# A helical minibinder against translation initiation factor IF-3

The binder covered a mixed surface on translation initiation factor IF-3 from Acinetobacter baumannii: a helix with exposed aromatic and aliphatic side chains, an acidic patch, and several arginine-rich loops. The starting design, a 93-residue minibinder, met this surface mainly through its second and third helices. All structures and binding outcomes described here were computed, not measured.

Target sequence: MKQPDRNQQQGAKSNRPAINDEIRAKEVRLVGADGEQKGIVSLNEALRAAEDADLDLVEIVANAEPPVCKIMDYNKHLFDLKQKQKDAKKKQHQVQVKEIKLRPATDVGDYQVKLRAILKFLEEGNKVKITLRFRGREMAHQQLGLAQLQKIEADVAELGVVEQAPKMEGRQMGMLLGPKKKK

Starting binder sequence: DARVRRALRRLDELYDLADRYFRRLGRRLRRRGASRRALAAARRAYNRYYDIMFDLEDYLNAMDEFDAETQDIMLRLIFYRIRVYERRFRRPS

Predicted starting complex, target first:
Amino acid sequence: MKQPDRNQQQGAKSNRPAINDEIRAKEVRLVGADGEQKGIVSLNEALRAAEDADLDLVEIVANAEPPVCKIMDYNKHLFDLKQKQKDAKKKQHQVQVKEIKLRPATDVGDYQVKLRAILKFLEEGNKVKITLRFRGREMAHQQLGLAQLQKIEADVAELGVVEQAPKMEGRQMGMLLGPKKKK
Amino acid sequence: DARVRRALRRLDELYDLADRYFRRLGRRLRRRGASRRALAAARRAYNRYYDIMFDLEDYLNAMDEFDAETQDIMLRLIFYRIRVYERRFRRPS
């Protein structure tokens, strides 16, 4: 008996998995965030492991005995799936806005990784939203954040231009870059 | 959606709770002569919690991009996480 093709396309994301305290089984087969098989554990052990990792416990195979549960960031999973759907629809190479997140005092190595991503997005014809996220005491040092955005502007000047100047929005400072049209 | 607005309000208060919690923790650790390693661990925890809270805000701001069934799942996860952190940050450190 072969599986119907329709069932394959109706995938797990249309199912409403039990999550966290919604899971009713006494024992679960636990899969770690990295895919590590952790064997059969009590529900309480699984919930504790997920909470210690600041992640969710998600019942990915409810009809197994015991049910299979995975430790994962389920909101991020759903968010990433949506982004993949958007990317697949843009086979027509439409202009998009890409977001790059930084901290106000990013070290040199991390800065260079982010800068390369910014330049690549601009080269591909996309706009780039740069977001600096301020934590607690960092809110008192917004001038450092502004200086970092100005450094990014200077570092991308051959490929990009500021379309929206730096602006605080709650606990974040954002700047919008657009590609230069020279090419 | 009223749930999104409610979650955003609670998250805004949660930022303030986290700031107060970690300020108290830092003061306590310094008074006790905590090692450089212990102070660094507290700082890493602080940064991790902020990164998580920023992600929750991102999900809430993008919620209208999802269908109603997905929004419900995401909101239940978000409110669960907010409740966990509210309890954690209201405790004495």

## Step 1: Asn47→Asp

Asn47→Asp, in the binder's second helix, left predicted binding about the same. The asparagine had rested against target Arg135, and the similarly shaped aspartate kept that contact while adding a salt bridge. The cost of stripping water from the two charges may have offset their attraction. The starting design remained the running best.

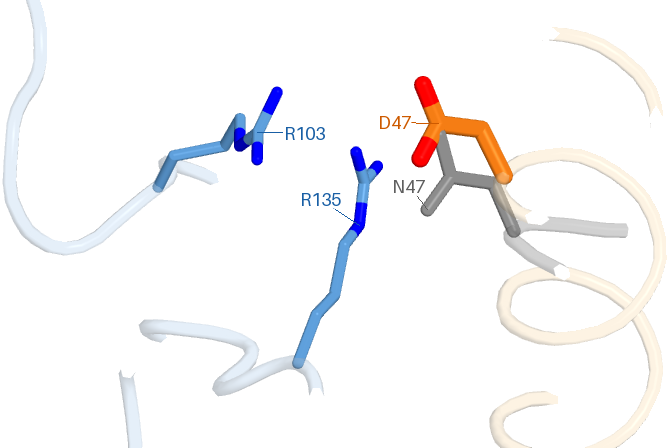
Asn47→Asp with target Arg103 and Arg135, showing the old side chain in gray, the new one in orange and target residues in blue. In every panel, a dashed line is a polar contact in that particular model; a bond that most other predictions lack is treated as absent in the text.

## Step 2: Glu69→Asp

In the third helix, Glu69→Asp was predicted to strengthen binding slightly and was carried forward. The glutamate had lain against target Arg16, which the shorter aspartate scarcely reached. Elsewhere, binder Tyr85 settled against target Asp54, while binder Thr70 left target Leu78. These contacts offered no clear reason for the gain.

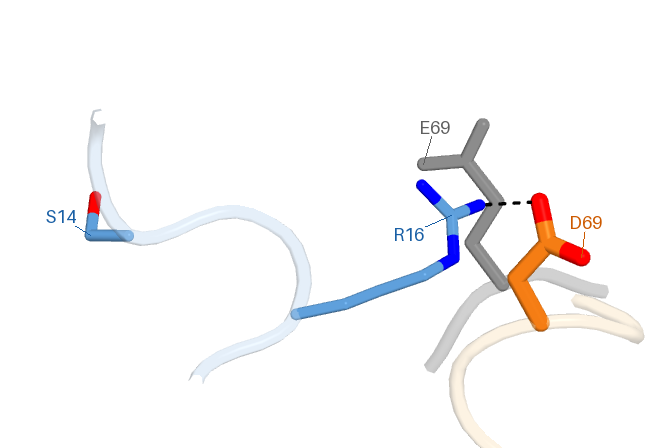
Glu69→Asp with target Ser14 and Arg16.

## Step 3: Leu77→Ala

Predicted binding was essentially unchanged by Leu77→Ala, and the edit was dropped. From the third helix, the leucine had packed against target Ile19, Asp56, Tyr74 and Asn75, whereas alanine only grazed that patch. New contacts nearby may have compensated, including binder Ile78 against target Asn75 and a hydrogen bond from binder Tyr80 to target Glu51.

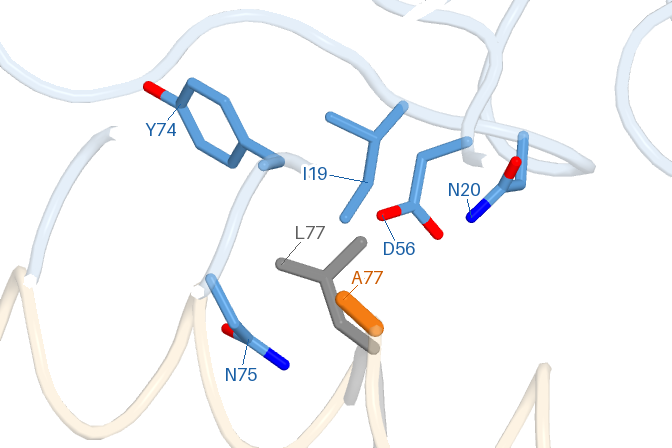
Leu77→Ala with target Ile19, Asn20, Asp56, Tyr74 and Asn75.

## Step 4: Tyr15→Phe + Leu39→Ile + Phe54→Ser

Together, Tyr15→Phe + Leu39→Ile + Phe54→Ser slightly strengthened predicted binding, and all three entered the running best. Without its hydroxyl, the ring at position 15 in the first helix exchanged target Arg171 for Arg135. Position 39, in the second helix, had no lasting target contact before or after. Further along, Phe54 had covered target Arg133, Arg135 and Gln172, while serine merely brushed Lys101 and Arg135.

Binder Asn47 and Tyr50 gained hydrogen bonds to target Arg103 and Arg135, respectively, although salt bridges from binder Asp16 and Asp51 disappeared. The arginines perhaps found a better arrangement, but no single edit could be credited.

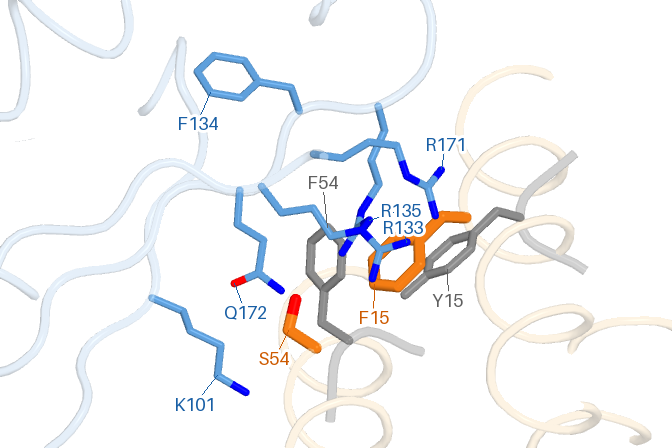
Phe54→Ser and Tyr15→Phe with target Lys101, Arg133, Arg135, Arg171 and Gln172.

## Step 5: Arg23→Asp

The charge reversal Arg23→Asp made little difference to modelled binding and was not kept. This first-helix arginine had no regular partner on the target, and aspartate only skimmed target Arg137. Binder Asp16 gained a salt bridge to that residue while binder Glu57 lost one to target Arg133, suggesting a roughly even trade.

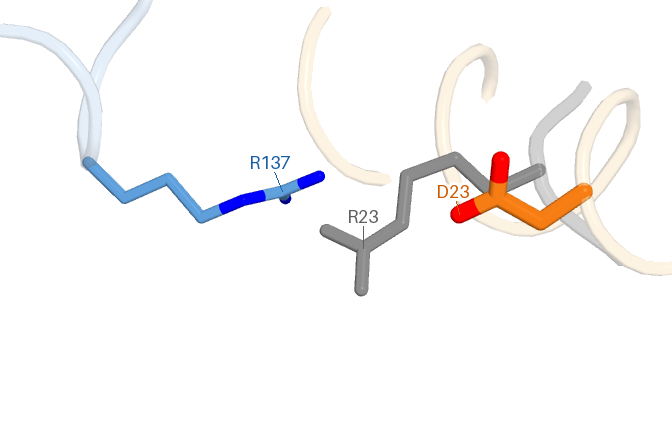
Arg23→Asp with target Arg137.

## Step 6: Phe15→Tyr + Arg43→Thr + Ile73→Asp

The combination Phe15→Tyr + Arg43→Thr + Ile73→Asp was predicted to weaken binding greatly and was discarded. The ring at position 15 stayed on target Arg135. In the second helix, Thr43 still touched target Asp107 but could not replace the arginine's salt bridge. In the third, Ile73 had lain against target Arg16 and Tyr74, and aspartate paired with the arginine but lost the tyrosine.

Putting a carboxylate into a partly nonpolar contact may have been costly, though the lost bridge at position 43 could also have mattered.

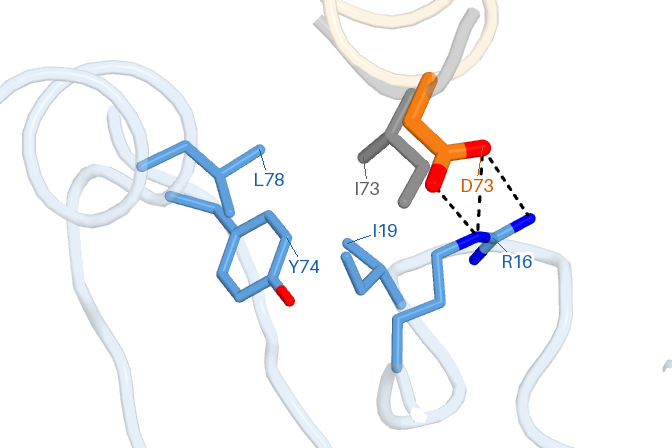
Ile73→Asp with target Arg16, Ile19, Tyr74 and Leu78.

## Step 7: Phe15→Tyr

On its own, Phe15→Tyr was about neutral for predicted binding, so phenylalanine stayed. Both rings leaned on target Arg135. Tyrosine added a hydrogen bond to it, but binder Tyr50 lost its own bond to the same arginine. The damage in step 6 therefore probably involved one or both of the other edits.

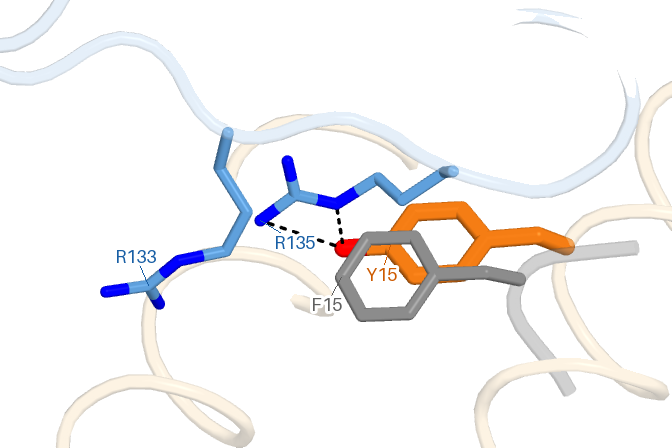
Phe15→Tyr with target Arg133 and Arg135.

## Step 8: Asn47→Asp + Ser54→Glu + Ile73→Ala

With Asn47→Asp + Ser54→Glu + Ile73→Ala, computed binding held roughly level and the running best stood. Asp47 turned a hydrogen bond with target Arg103 into a salt bridge, and Glu54 reached far enough to lie against target Lys101. Ala73 kept contact with target Arg16 but lost Tyr74.

Losing that aromatic contact was thus tolerable in this company. If position 73 contributed to the drop in step 6, the added charge was a likelier cause than the missing bulk.

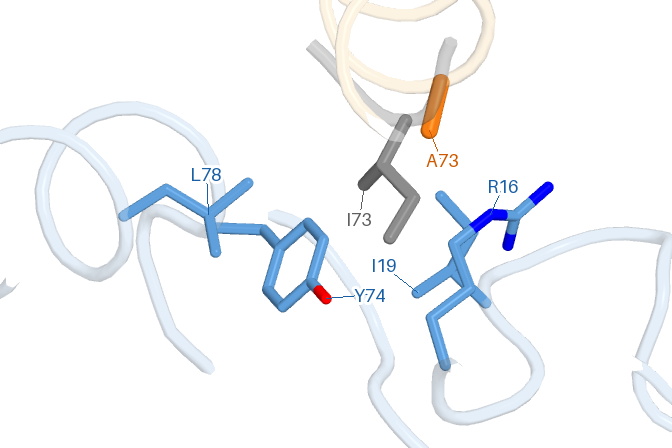
Ile73→Ala with target Arg16, Ile19, Tyr74 and Leu78.

## Step 9: Tyr85→Ala

Tyr85→Ala, late in the third helix, was predicted to strengthen binding and joined the running best. The tyrosine had touched and hydrogen-bonded to target Asp54, while alanine made no persistent contact. Elsewhere, binder Tyr59 gained a hydrogen bond to target Asp73, and binder Phe66 reached target Leu78.

Removing a bulky ring may have let the binder sit better against the target helix. The local contacts alone would have suggested a loss.

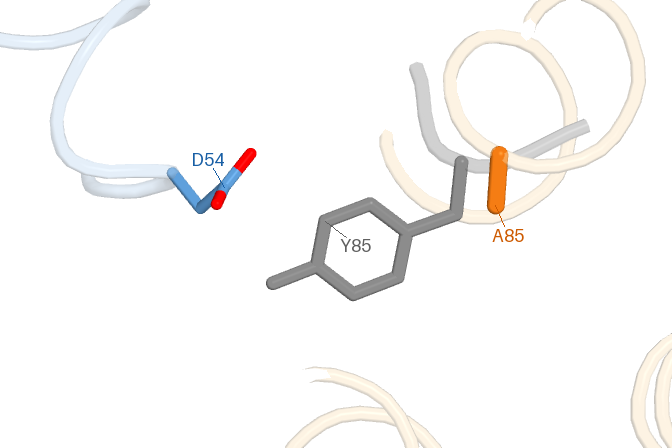
Tyr85→Ala with target Asp54.

## Step 10: Tyr59→Ala

Predicted binding weakened sharply with Tyr59→Ala, which was rejected. This second-helix tyrosine had spread across target Asn75, Lys76 and Phe79 while hydrogen-bonding to Asp73. Alanine retained only a glancing contact with Asn75. The whole binder shifted, and its first helix lost contacts with target Arg135, Arg137 and Arg171. The tyrosine appeared to be an anchor, with a broad ring and polar tip suited to this mixed patch.

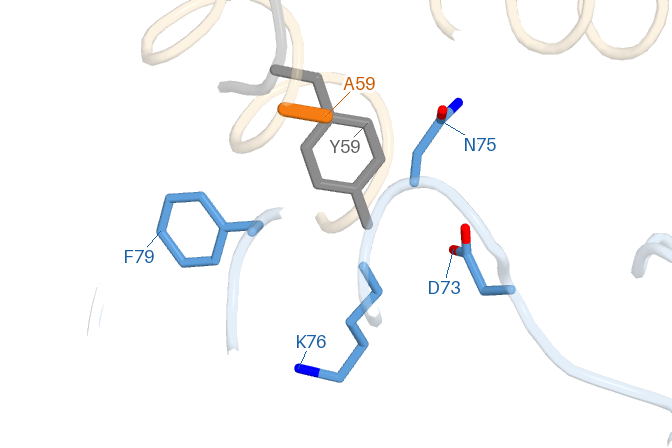
Tyr59→Ala with target Asp73, Asn75, Lys76 and Phe79.

## Step 11: Phe15→Tyr + Glu57→Thr + Asp69→Tyr

Phe15→Tyr + Glu57→Thr + Asp69→Tyr gave much weaker predicted binding, and none was retained. From the second helix, Glu57 had formed salt bridges with target Arg133 and Arg135, which the short, neutral threonine could not do. Tyr69, unlike the unengaged aspartate, hydrogen-bonded to target Arg16 and the backbone of Ala12 and Lys13. Tyr15 added a hydrogen bond to target Arg135 and contact with Arg133.

Since Phe15→Tyr had been neutral earlier, suspicion fell on the lost salt bridges or the new bulk at position 69, but neither was tested alone.

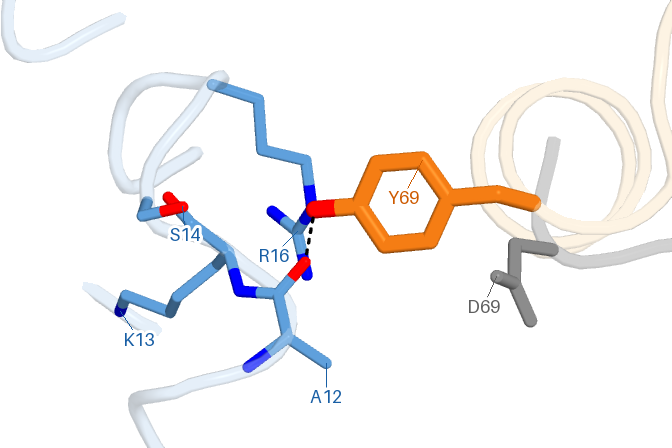
Asp69→Tyr with target Ala12, Lys13, Ser14 and Arg16.

## Step 12: Ile78→Gln

The third-helix edit Ile78→Gln was predicted to weaken binding severely, so isoleucine stayed. Both side chains hardly reached target Asn75, leaving the result unexplained by direct contact. However, binder Tyr59 lost its hydrogen bond to target Asp73, and binder Tyr50 lost its packing against target Arg135. The isoleucine may have supported the binder's own helical packing in a way that polar glutamine could not.

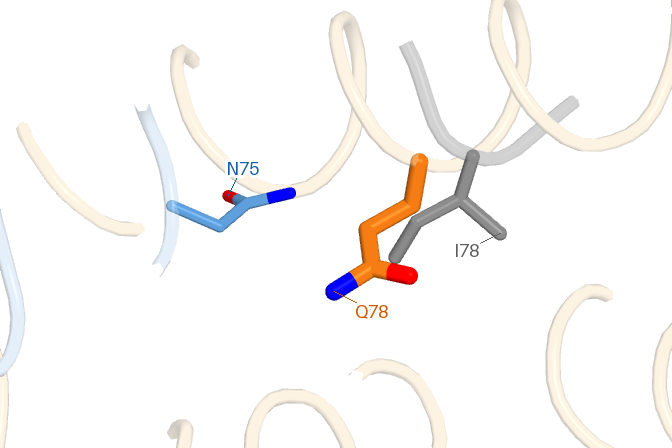
Ile78→Gln with target Asn75.

## Step 13: Asn47→Asp + Ser54→Trp + Asp69→Glu

Asn47→Asp + Ser54→Trp + Asp69→Glu brought no appreciable change in predicted binding and was set aside. Asp47 traded a hydrogen bond to target Arg103 for a salt bridge to Arg135, and Glu69 just brushed target Ser14. Trp54 covered target Arg133 and Arg135 far more than serine had, but binder Glu57 lost its bridge to Arg133. The ring may simply have displaced one useful interaction with another.

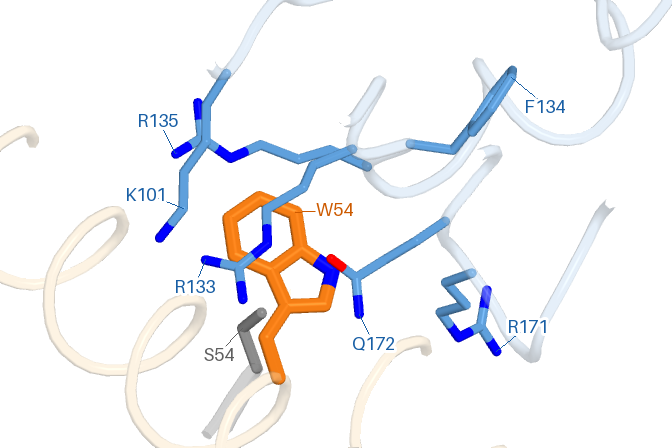
Ser54→Trp with target Lys101, Arg133, Phe134, Arg135, Arg171 and Gln172.

## Step 14: Tyr50→Gln

Tyr50→Gln, in the second helix, greatly weakened modelled binding and was not adopted. The tyrosine had lain against target Arg103 and Arg135 and hydrogen-bonded to the latter. Glutamine kept only the packing against Arg135, and binder Asn47 also lost its bond to target Arg103. An aromatic face suits arginine's flat, charged end, and a flexible amide was probably a poor substitute.

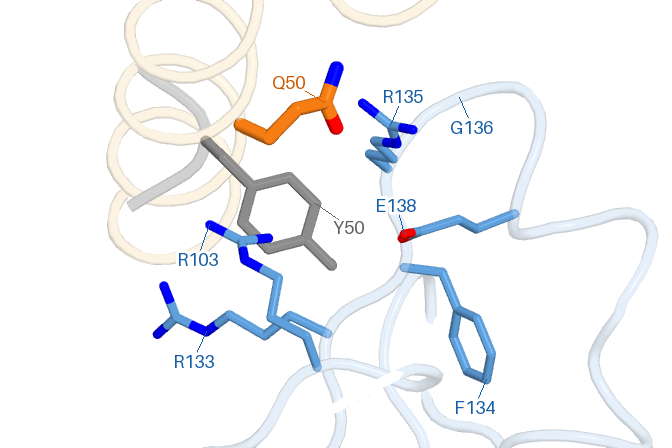
Tyr50→Gln with target Arg103, Arg133, Phe134, Arg135, Gly136 and Glu138.

## The final design and what the target wants

The best design overall came from step 9 and carried Tyr15→Phe + Leu39→Ile + Phe54→Ser + Glu69→Asp + Tyr85→Ala. It was predicted to bind far better than the start, with moderate confidence in the modelled interface.

Final binder sequence: DARVRRALRRLDELFDLADRYFRRLGRRLRRRGASRRAIAAARRAYNRYYDIMSDLEDYLNAMDEFDADTQDIMLRLIFYRIRVAERRFRRPS

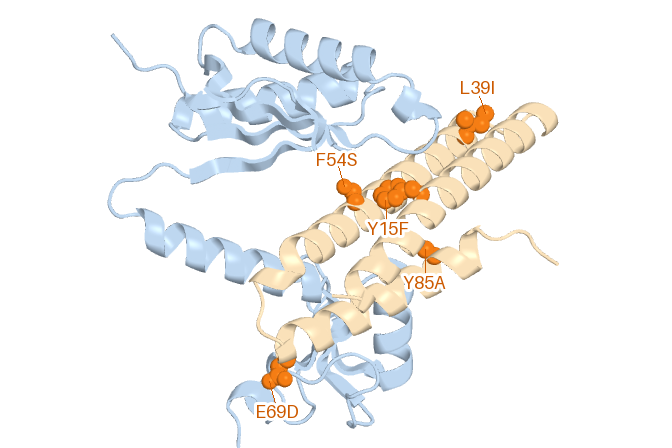
The final complex, with the target in pale blue, the binder in pale orange and side chains that differ from the start as orange spheres.

The predictions favored two aromatic anchors on the binder's second helix: Tyr59 against the target helix around Asn75 and Phe79, and Tyr50 against target Arg103 and Arg135. They also favored nonpolar Ile78 on the binder, despite its minimal target contact, and a small side chain at position 85. Evidence from combined edits pointed less firmly to an acid at binder position 57, an uncharged residue at 73 and arginine at 43. At position 69, aspartate had a slight edge over glutamate.

Binder positions 15, 23, 47, 54 and 77 were more forgiving, and extra salt bridges or larger rings there brought no reliable predicted gain. The changes to avoid were removing either anchor ring or making position 78 polar, and possibly placing an acid at 73 or a bulky ring at 69.